Antibody edits at a helical face of the JetD C-terminal domain

The surface covered by this antibody Fv consisted of one exposed helix and a neighbouring stretch of acidic and hydrophobic residues. It belongs to a Wadjet protein JetD C-terminal domain-containing protein from Clostridium perfringens.

Target sequence: MYLGDIDYEGIVIYESFYKYFSNKYNVKPFVNGYIKMIDKVEVLDFELPLTKDGQNRNIQDIFFANFNLAYKSRIHNILEDNLYIPQEILNIKDL

Starting Fv: VH: QVQLQQSGAELARPGASVKLSCKATGYTFTRYYMQWVKQRPGQGMEWIGAINPYYNNPRYTQKFKGKATLTADKSSSTAFMQLRSLASEDSAVYYCARKPIIPLPFGMDYWGQGTTLTVSS VL: QAVVTQESALTTSPGETVTLTCRSSTGAVTDYNHANWVQEKPDHLFTGLIGGTRSRFPGVPARFSGSLIGDKAALTITGAQTEDEAIYFCALRYNGLWVFGGGTKLTVL

Modelled complex:
Amino acid sequence: MYLGDIDYEGIVIYESFYKYFSNKYNVKPFVNGYIKMIDKVEVLDFELPLTKDGQNRNIQDIFFANFNLAYKSRIHNILEDNLYIPQEILNIKDL
Amino acid sequence: QVQLQQSGAELARPGASVKLSCKATGYTFTRYYMQWVKQRPGQGMEWIGAINPYYNNPRYTQKFKGKATLTADKSSSTAFMQLRSLASEDSAVYYCARKPIIPLPFGMDYWGQGTTLTVSS
Amino acid sequence: QAVVTQESALTTSPGETVTLTCRSSTGAVTDYNHANWVQEKPDHLFTGLIGGTRSRFPGVPARFSGSLIGDKAALTITGAQTEDEAIYFCALRYNGLWVFGGGTKLTVL
């Protein structure tokens, strides 16, 4: 299972990995981990960092297909705002 | 109660500059983008751009690059839009509106009352 | 440049259901366009109704709902009231930039 930052580069890397290996292996992201990252953004008083310069932004629908409509829209919104969710948010205790 | 209070009406000559303000109260200023919208009579609405007040980094539609400058002052919870090189087509009502950075729903929920700008010789 | 198109005017009666639509020149409207619906009442009184295609903002009456219908975004008013007489704008997002429709004047007779 794959888990990383919710940013353009992390998604492109996952989708490239999926395209290369999916004919022989069951390649899936850790969806519950990503859902927890997204939910913590909405509960915590946490300032999202700006998207880092120079990221490959060639997103396809492979990563997004793993999420329901509500979470797809949340992720898309954050990325289009030039923000990202760092994986380290999972290390922040809930209030 | 959330409120966006915009500055009063402006009368300007062609070629001048004007700085419009939008003071936010009733919420945490840095948790919402401030959007700016232009409305001319009979011509609908145009989105000018938005500013993230935490980073003080604006975004503009192509038409308004070089025309508009968006800034934010965290200490006064006030967003500003400067319009330069004014011409008759800049005569309009200008609105500020907030959009949540997080959480949902994603959109422009509260709007200011508008500032009327008239450019005339 | 995308063009967003709305009905110029619609007429309804109190208690009726009316649907306003929002079309994109670039193709089908999707949830990635994050359709917004905004109400303008007299004296430039703007109020956000719907964001993210279907989500009502807090305090917006339940008779307002947002959806995708075919290739368009839609605002449905179920059981229209006389105070719903207003101009309704939609806005669609493209690559982080918003484009407004021309607005629909809703008359409630």
């Amino acid at each position: 299972m794959y888990l990383g930052d919710i940013d353009y580069e992390g998604i492109v890397i996952y989708e490239s990995f999926y395209k290369y290996f999916s004919n022989k292996y069951n390649v899936k992201p850790f969806v519950n981990g990503y859902i927890k990252m997204i939910d913590k953004v909405e509960v915590l008083d946490f300032e999202l960092p700006l998207t880092k310069d120079g990221q490959n932004r060639n997103i396809q629908d492979i990563f997004f297909a793993n999420f329901n409509l509500a979470y797809k829209s949340r992720i898309h919104n954050i990325l289009e705002d030039n923000l990202y969710i760092p994986q380290e948010i999972l290390n922040i205790k809930d209030l | 109660q959330v409120q966006l209070q915009q500055s009063g009406a402006e009368l300007a000559r062609p070629g001048a500059s004007v700085k419009l303000s939008c003071k936010a109260t009733g919420y945490t200023f840095t948790r919402y983008y401030m959007q700016w919208v232009k409305q001319r009579p009979g011509q609908g609405m145009e989105w000018i751009g938005a500013i993230n007040p935490y980073y003080n980094n604006p975004r503009y539609t192509q038409k308004f690059k070089g025309k508009a400058t968006l800034t934010a002052d965290k200490s006064s919870s006030t967003a500003f839009m400067q319009l330069r090189s004014l011409a008759s087509e800049d005569s309009a009502v200008y609105y500020c509106a907030r959009k949540p950075i997080i959480p949902l729903p994603f959109g422009m929920d509260y709007w200011g009352q508008g500032t009327t700008l008239t450019v005339s010789s | 440049q995308a063009v967003v198109t709305q009905e110029s005017a619609l007429t309804t009666s109190p208690g009726e259901t009316v649907t306003l639509t929002c079309r994109s020149s670039t193709g089908a409207v999707t949830d990635y366009n994050h359709a917004n619906w905004v109400q303008e009442k007299p004296d430039h009184l703007f109020t956000g109704l719907i964001g993210g295609t279907r989500s009502r903002f807090p305090g917006v009456p339940a008779r307002f709902s947002g959806s995708l219908i075919g290739d368009k975004a839609a605002l449905t008013i179920t059981g229209a009231q006389t105070e719903d007489e207003a101009i309704y704008f939609c806005a669609l997002r493209y690559n982080g930039l918003w484009v407004f429709g021309g607005g629909t004047k809703l008359t409630v007779l």

All structures and binding effects here were computed, and would need experiments to confirm them. Antibody residues carry HC or LC for the heavy or light chain, numbered sequentially along each; unprefixed residues are the target's. Each design was made from, and compared with, the best so far, called the template.

At the start, HC K99 and LC R93 formed salt bridges with D81 at the end of the helix, and LC R93 also paired with E80. HC F106 and LC H34 lay against N77. Beside the helix, HC I102 touched V41, E42 and L48, HC Y55 rested on L50, and HC R31 paired with D45 and E47.

With HC P103L+F106P, the predicted hold on the target tightened. HC L103 packed against E42, which the proline had only grazed, while HC P106 kept the contact with N77 using a much smaller ring. LC H34 gained a hydrogen bond to S73 and LC Y32 one to D61, although LC R93 lost its salt bridge to E80. Either edit could have been responsible, and both entered the template.

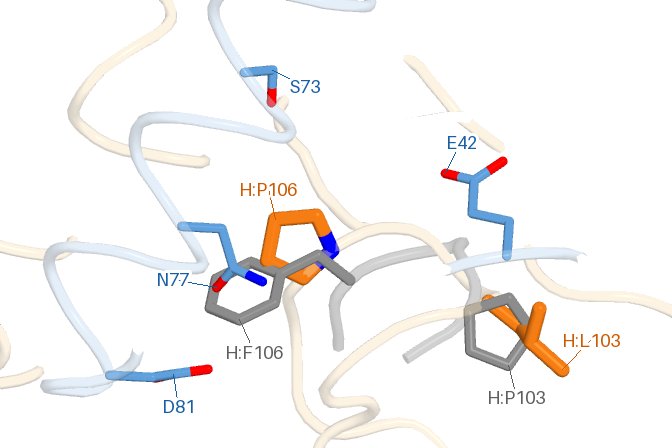
HC F106P+P103L near E42, S73, N77 and D81, with old side chains gray, new ones orange and target residues blue. The close-ups each come from a single predicted structure, whose polar contacts are dashed; a bond that most other predictions lack is treated as absent in the text.

One would expect HC Y55L+P106H to bind far more weakly than the template. The variant could not be placed reliably on the target. Leucine lacks the hydroxyl that probably linked HC Y55 to the L48 backbone, and histidine may have fitted poorly against N77. Neither edit was kept.

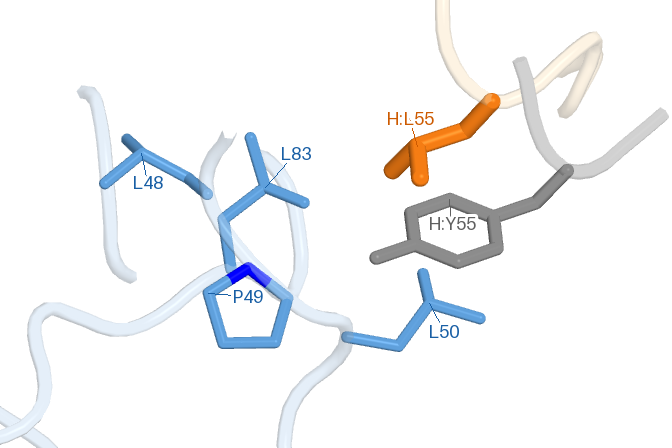
HC Y55L beside L48, P49, L50 and L83.

Modelling HC Y55M+I102F suggested poorer binding. The methionine lay on P49 and L50 but gave up the hydrogen bond to L48. The phenylalanine contacted L48 and L83 where isoleucine had touched V41, and its backbone bonded to N77. The new hydrophobic contacts apparently did not make up for what was lost, and the template stood.

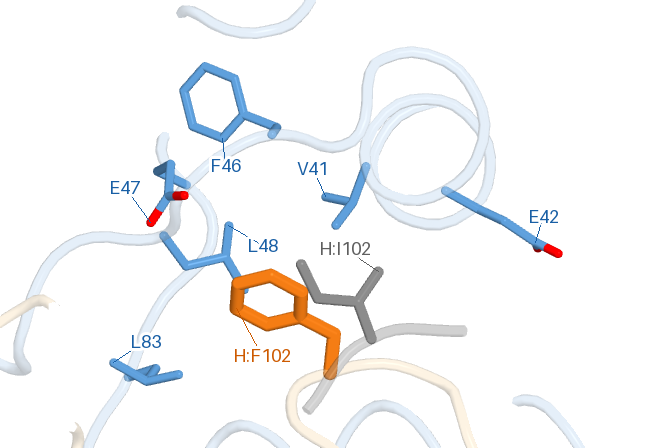
HC I102F among V41, E42, F46, E47, L48 and L83.

The binder with HC Y54N+L103N was predicted to be a comparable hit to the template, and was not adopted. HC N54 still leaned on E47, whereas HC N103 hardly reached E42. Neither the aromatic ring nor the leucine's packing seemed essential at these acidic residues.

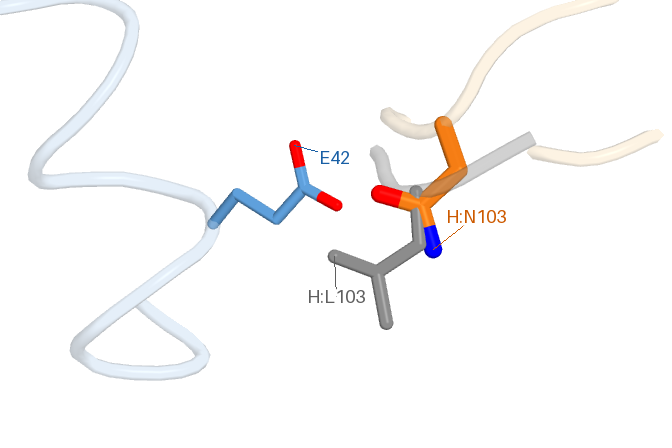
HC L103N next to E42.

With HC T30I+Y54D+Y55P, the modelled hold loosened drastically, leaving no trustworthy pose and no change of template. HC T30 had only brushed E47. Aspartate at HC 54 would face that same glutamate with a like charge, and proline at HC 55 would remove the tyrosine's reach to L48 and L50 while constraining the loop. Either could explain the loss.

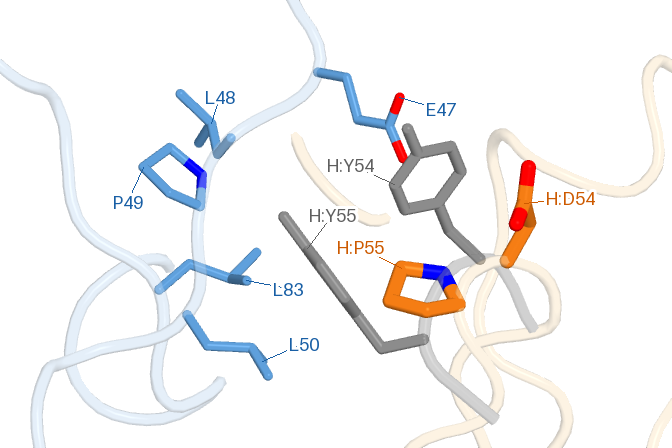
HC Y55P+Y54D with E47, L48, P49, L50 and L83.

HC Y33N + LC H34Y+T53D would be expected to bind about as tightly as the template. HC N33 largely let go of D81, while LC Y34 kept the histidine's partners S73 and H76 and extended to N77. LC D53 found no stable partner. Gains and losses may have cancelled, and the edits were set aside.

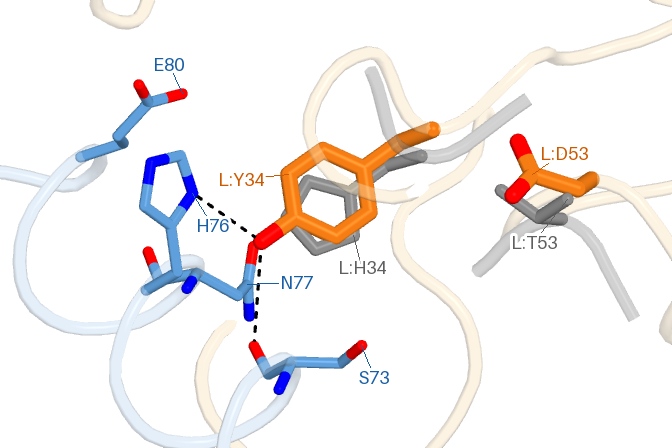
LC H34Y+T53D with S73, H76, N77 and E80.

The calculation for HC K99T + LC H34Q pointed to poorer binding, so the template stayed. The lysine had hydrogen-bonded to N77 and paired with D81; the short, neutral threonine did neither. LC Q34 bonded to N77 but abandoned S73 and H76. Losing a positive charge beside D81 was a plausible cost, though not separable from the light-chain change.

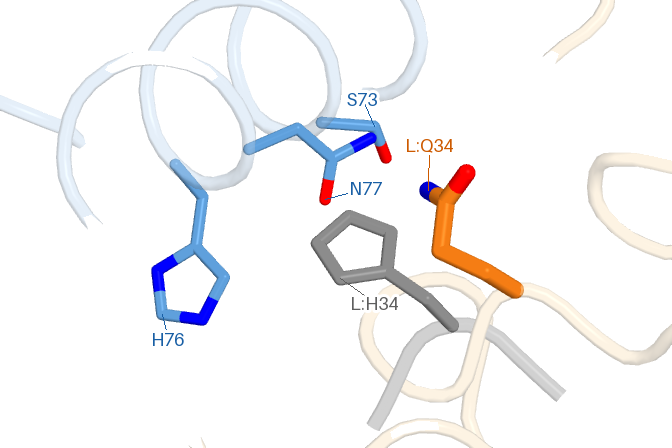
LC H34Q facing S73, H76 and N77.

The binder with HC K99N + LC R93Y came out as a far weaker predicted hit and was dropped. Its position on the target was uncertain. Both original side chains had bonded to N77 and formed salt bridges with D81, so removing their charges together probably left the acidic end of the helix poorly compensated.

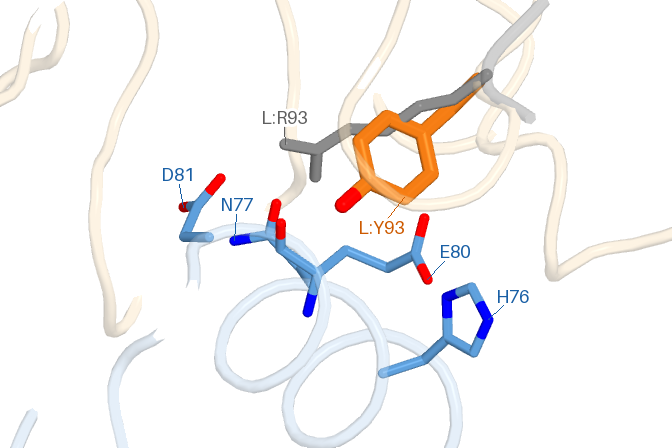
LC R93Y laid onto the template's pose, with H76, N77, E80 and D81.

With HC Y33N+L104P, the computed hold tightened, and this design became the template. HC N33 hydrogen-bonded to the D81 side chain, where tyrosine had bonded to the backbone. HC P104 settled against R74, whereas leucine had made no lasting contact, and the HC P100 backbone gained a bond to N77. Proline may have shaped the loop to suit the helix, but the edits were not tested singly.

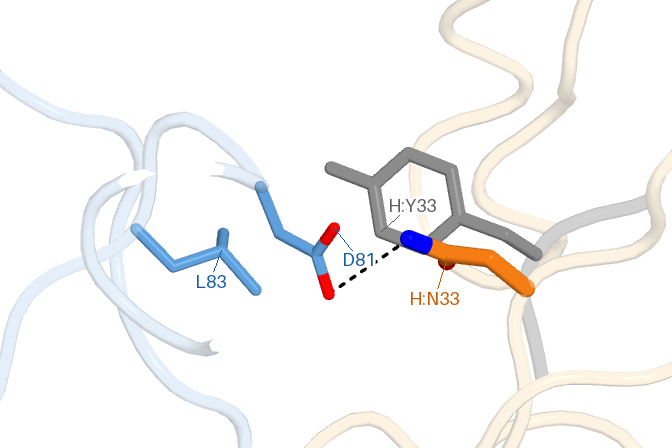
HC Y33N beside D81 and L83.

One would expect HC N57E + LC H34Y to bind more weakly than this template, which was retained. Locally both looked reasonable: the glutamate packed more closely on L50, and the tyrosine added hydrogen bonds to H76 and the N77 backbone. However, HC P100 lost its bond to N77 and LC R54 left L69. Putting a carboxylate against leucine may also have carried a desolvation cost.

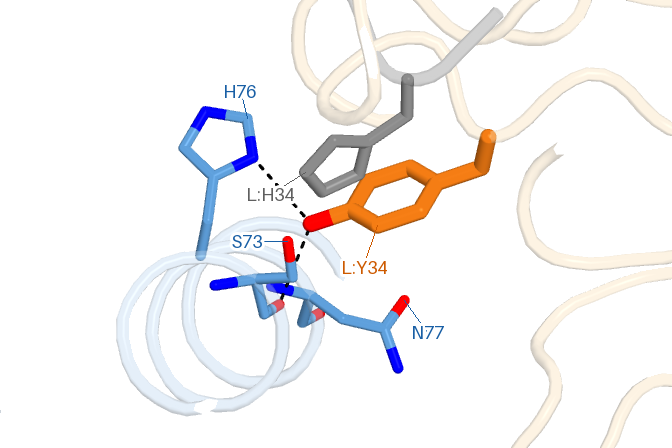
LC H34Y against S73, H76 and N77.

Modelling LC N33P+H34Y+T53D suggested better binding, and all three edits were carried forward. LC Y34 lay on H76 and hydrogen-bonded to N77, giving up the histidine's contact with S73, while LC D53 reached L69. Nearby, LC D31 gained a salt bridge to K72, and LC Y32 switched its hydrogen bond from D61 to E80. LC P33 had no steady contact but may have reshaped the loop. Since LC H34Y had also appeared in neutral and poorer designs, its value probably depended on its surroundings.

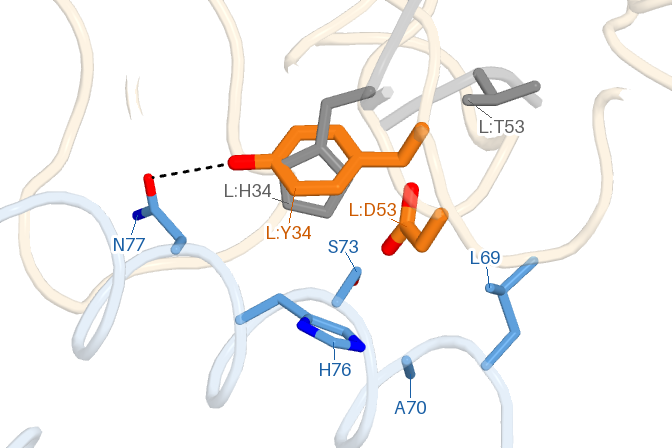
LC H34Y+T53D along L69, A70, S73, H76 and N77.

The binder with HC K99D+P106D + LC G96Q was a much weaker hit by prediction, and was discarded. HC D99 lost the salt bridge to D81 and scarcely met N77. HC D106 did bond to S73, but LC Q96 merely packed against E80, where the glycine backbone had made a hydrogen bond. HC I101 and LC R93 also lost their bonds to N77. Added negative charge near E80 and D81 was a likely problem.

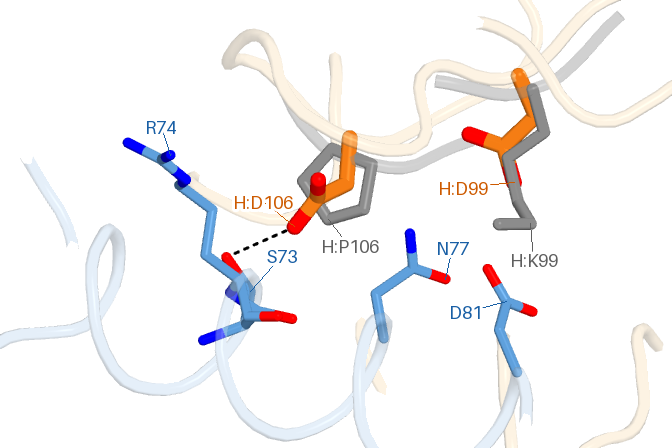
HC P106D+K99D near S73, R74, N77 and D81.

With HC I101E + LC R93A, the predicted hold loosened sharply, and the template was unchanged. No dependable complex emerged. Alanine could not replace the arginine's bonds to N77, E80 and D81. HC I101 had bonded to N77 through its backbone, so glutamate there presumably brought another acid close to an already acidic patch.

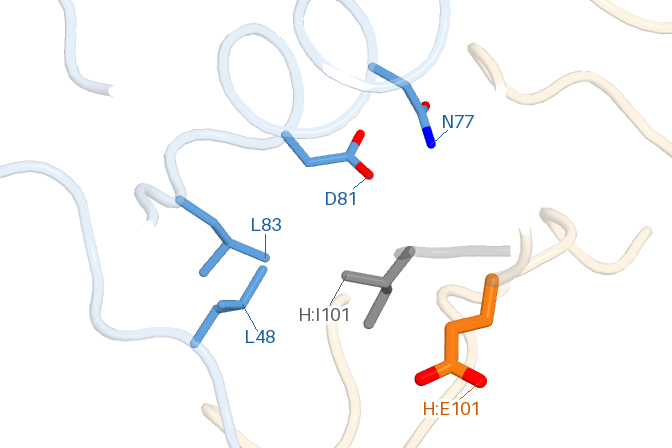
HC I101E superposed on the template's pose, with L48, N77, D81 and L83.

HC I102T+P106G would be expected to bind more weakly, and was not kept. Threonine still touched V41 and L48 but lost the packing on E42 and the backbone bond to R74. Glycine gave up most of the proline's contact with S73 and N77, and LC D31 parted from K72. A smaller, more flexible loop tip probably filled the site less well.

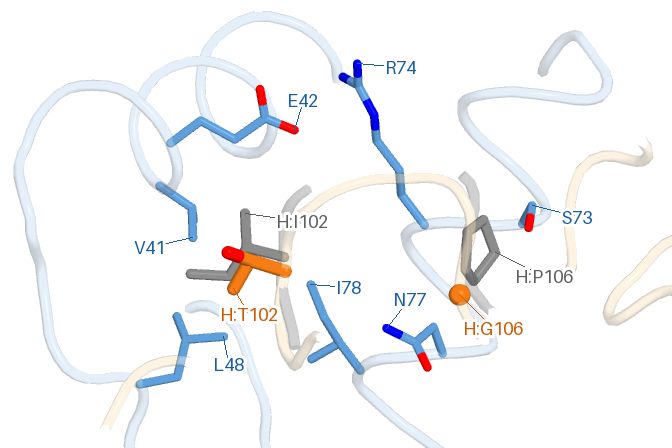
HC I102T+P106G with V41, E42, L48, S73, R74, N77 and I78.

The calculation for HC R31Y + LC G96R indicated far poorer binding, with no convincing placement, so the template stood. Tyrosine could not keep the salt bridge to D45. Arginine at LC 96 might seem a natural partner for E80, but glycine had bonded to that residue through its backbone, and a long side chain may have disturbed the geometry.

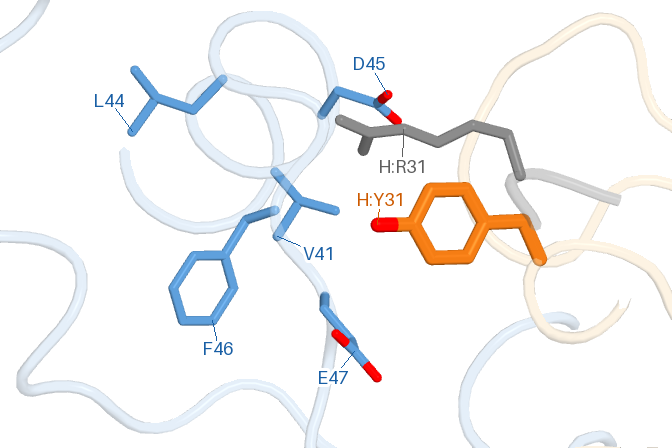
HC R31Y beside V41, L44, D45, F46 and E47.

The best design overall carried HC Y33N+P103L+L104P+F106P and LC N33P+H34Y+T53D. It was predicted to bind far better than the starting Fv, with a confidently modelled interface.

Final Fv: VH: QVQLQQSGAELARPGASVKLSCKATGYTFTRYNMQWVKQRPGQGMEWIGAINPYYNNPRYTQKFKGKATLTADKSSSTAFMQLRSLASEDSAVYYCARKPIILPPPGMDYWGQGTTLTVSS VL: QAVVTQESALTTSPGETVTLTCRSSTGAVTDYPYANWVQEKPDHLFTGLIGGDRSRFPGVPARFSGSLIGDKAALTITGAQTEDEAIYFCALRYNGLWVFGGGTKLTVL

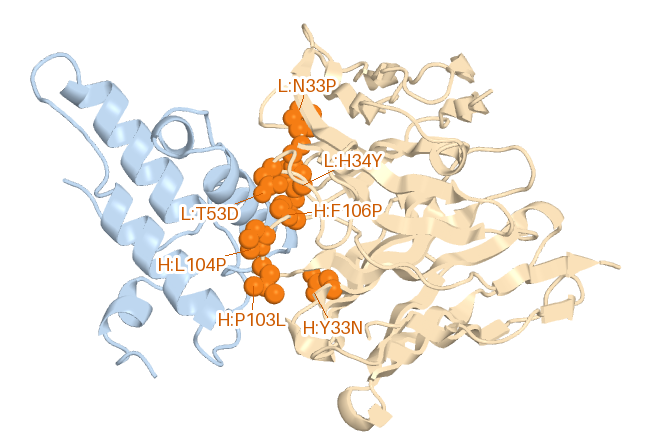
The whole final complex, with the target pale blue, the binder pale orange and side chains that differ from the start as orange spheres.

The predictions favored long, positively charged side chains at HC 99 and LC 93 by the acidic end of the helix, with HC N33 also bonding to D81. They favored surrounding N77 with hydrogen bonds from both side chains and backbone, and a proline-rich loop with HC P104 and P106 against the helix. Beside it, the preferred residues were hydrophobic HC I102 on V41 and L48, HC Y55 combining packing with a hydrogen bond, and HC R31 at D45. On the light chain, the favored arrangement set LC D31 at K72, LC Y32 and Y34 on H76, and LC G96 at E80. HC 54 and 103 tolerated asparagine.

Because edits always came in groups, these preferences remain inferences. The predictions argued against removing the basic residues, adding acids near the target's carboxylates, replacing HC Y55, trimming the loop at HC 102 and 106, or enlarging LC G96.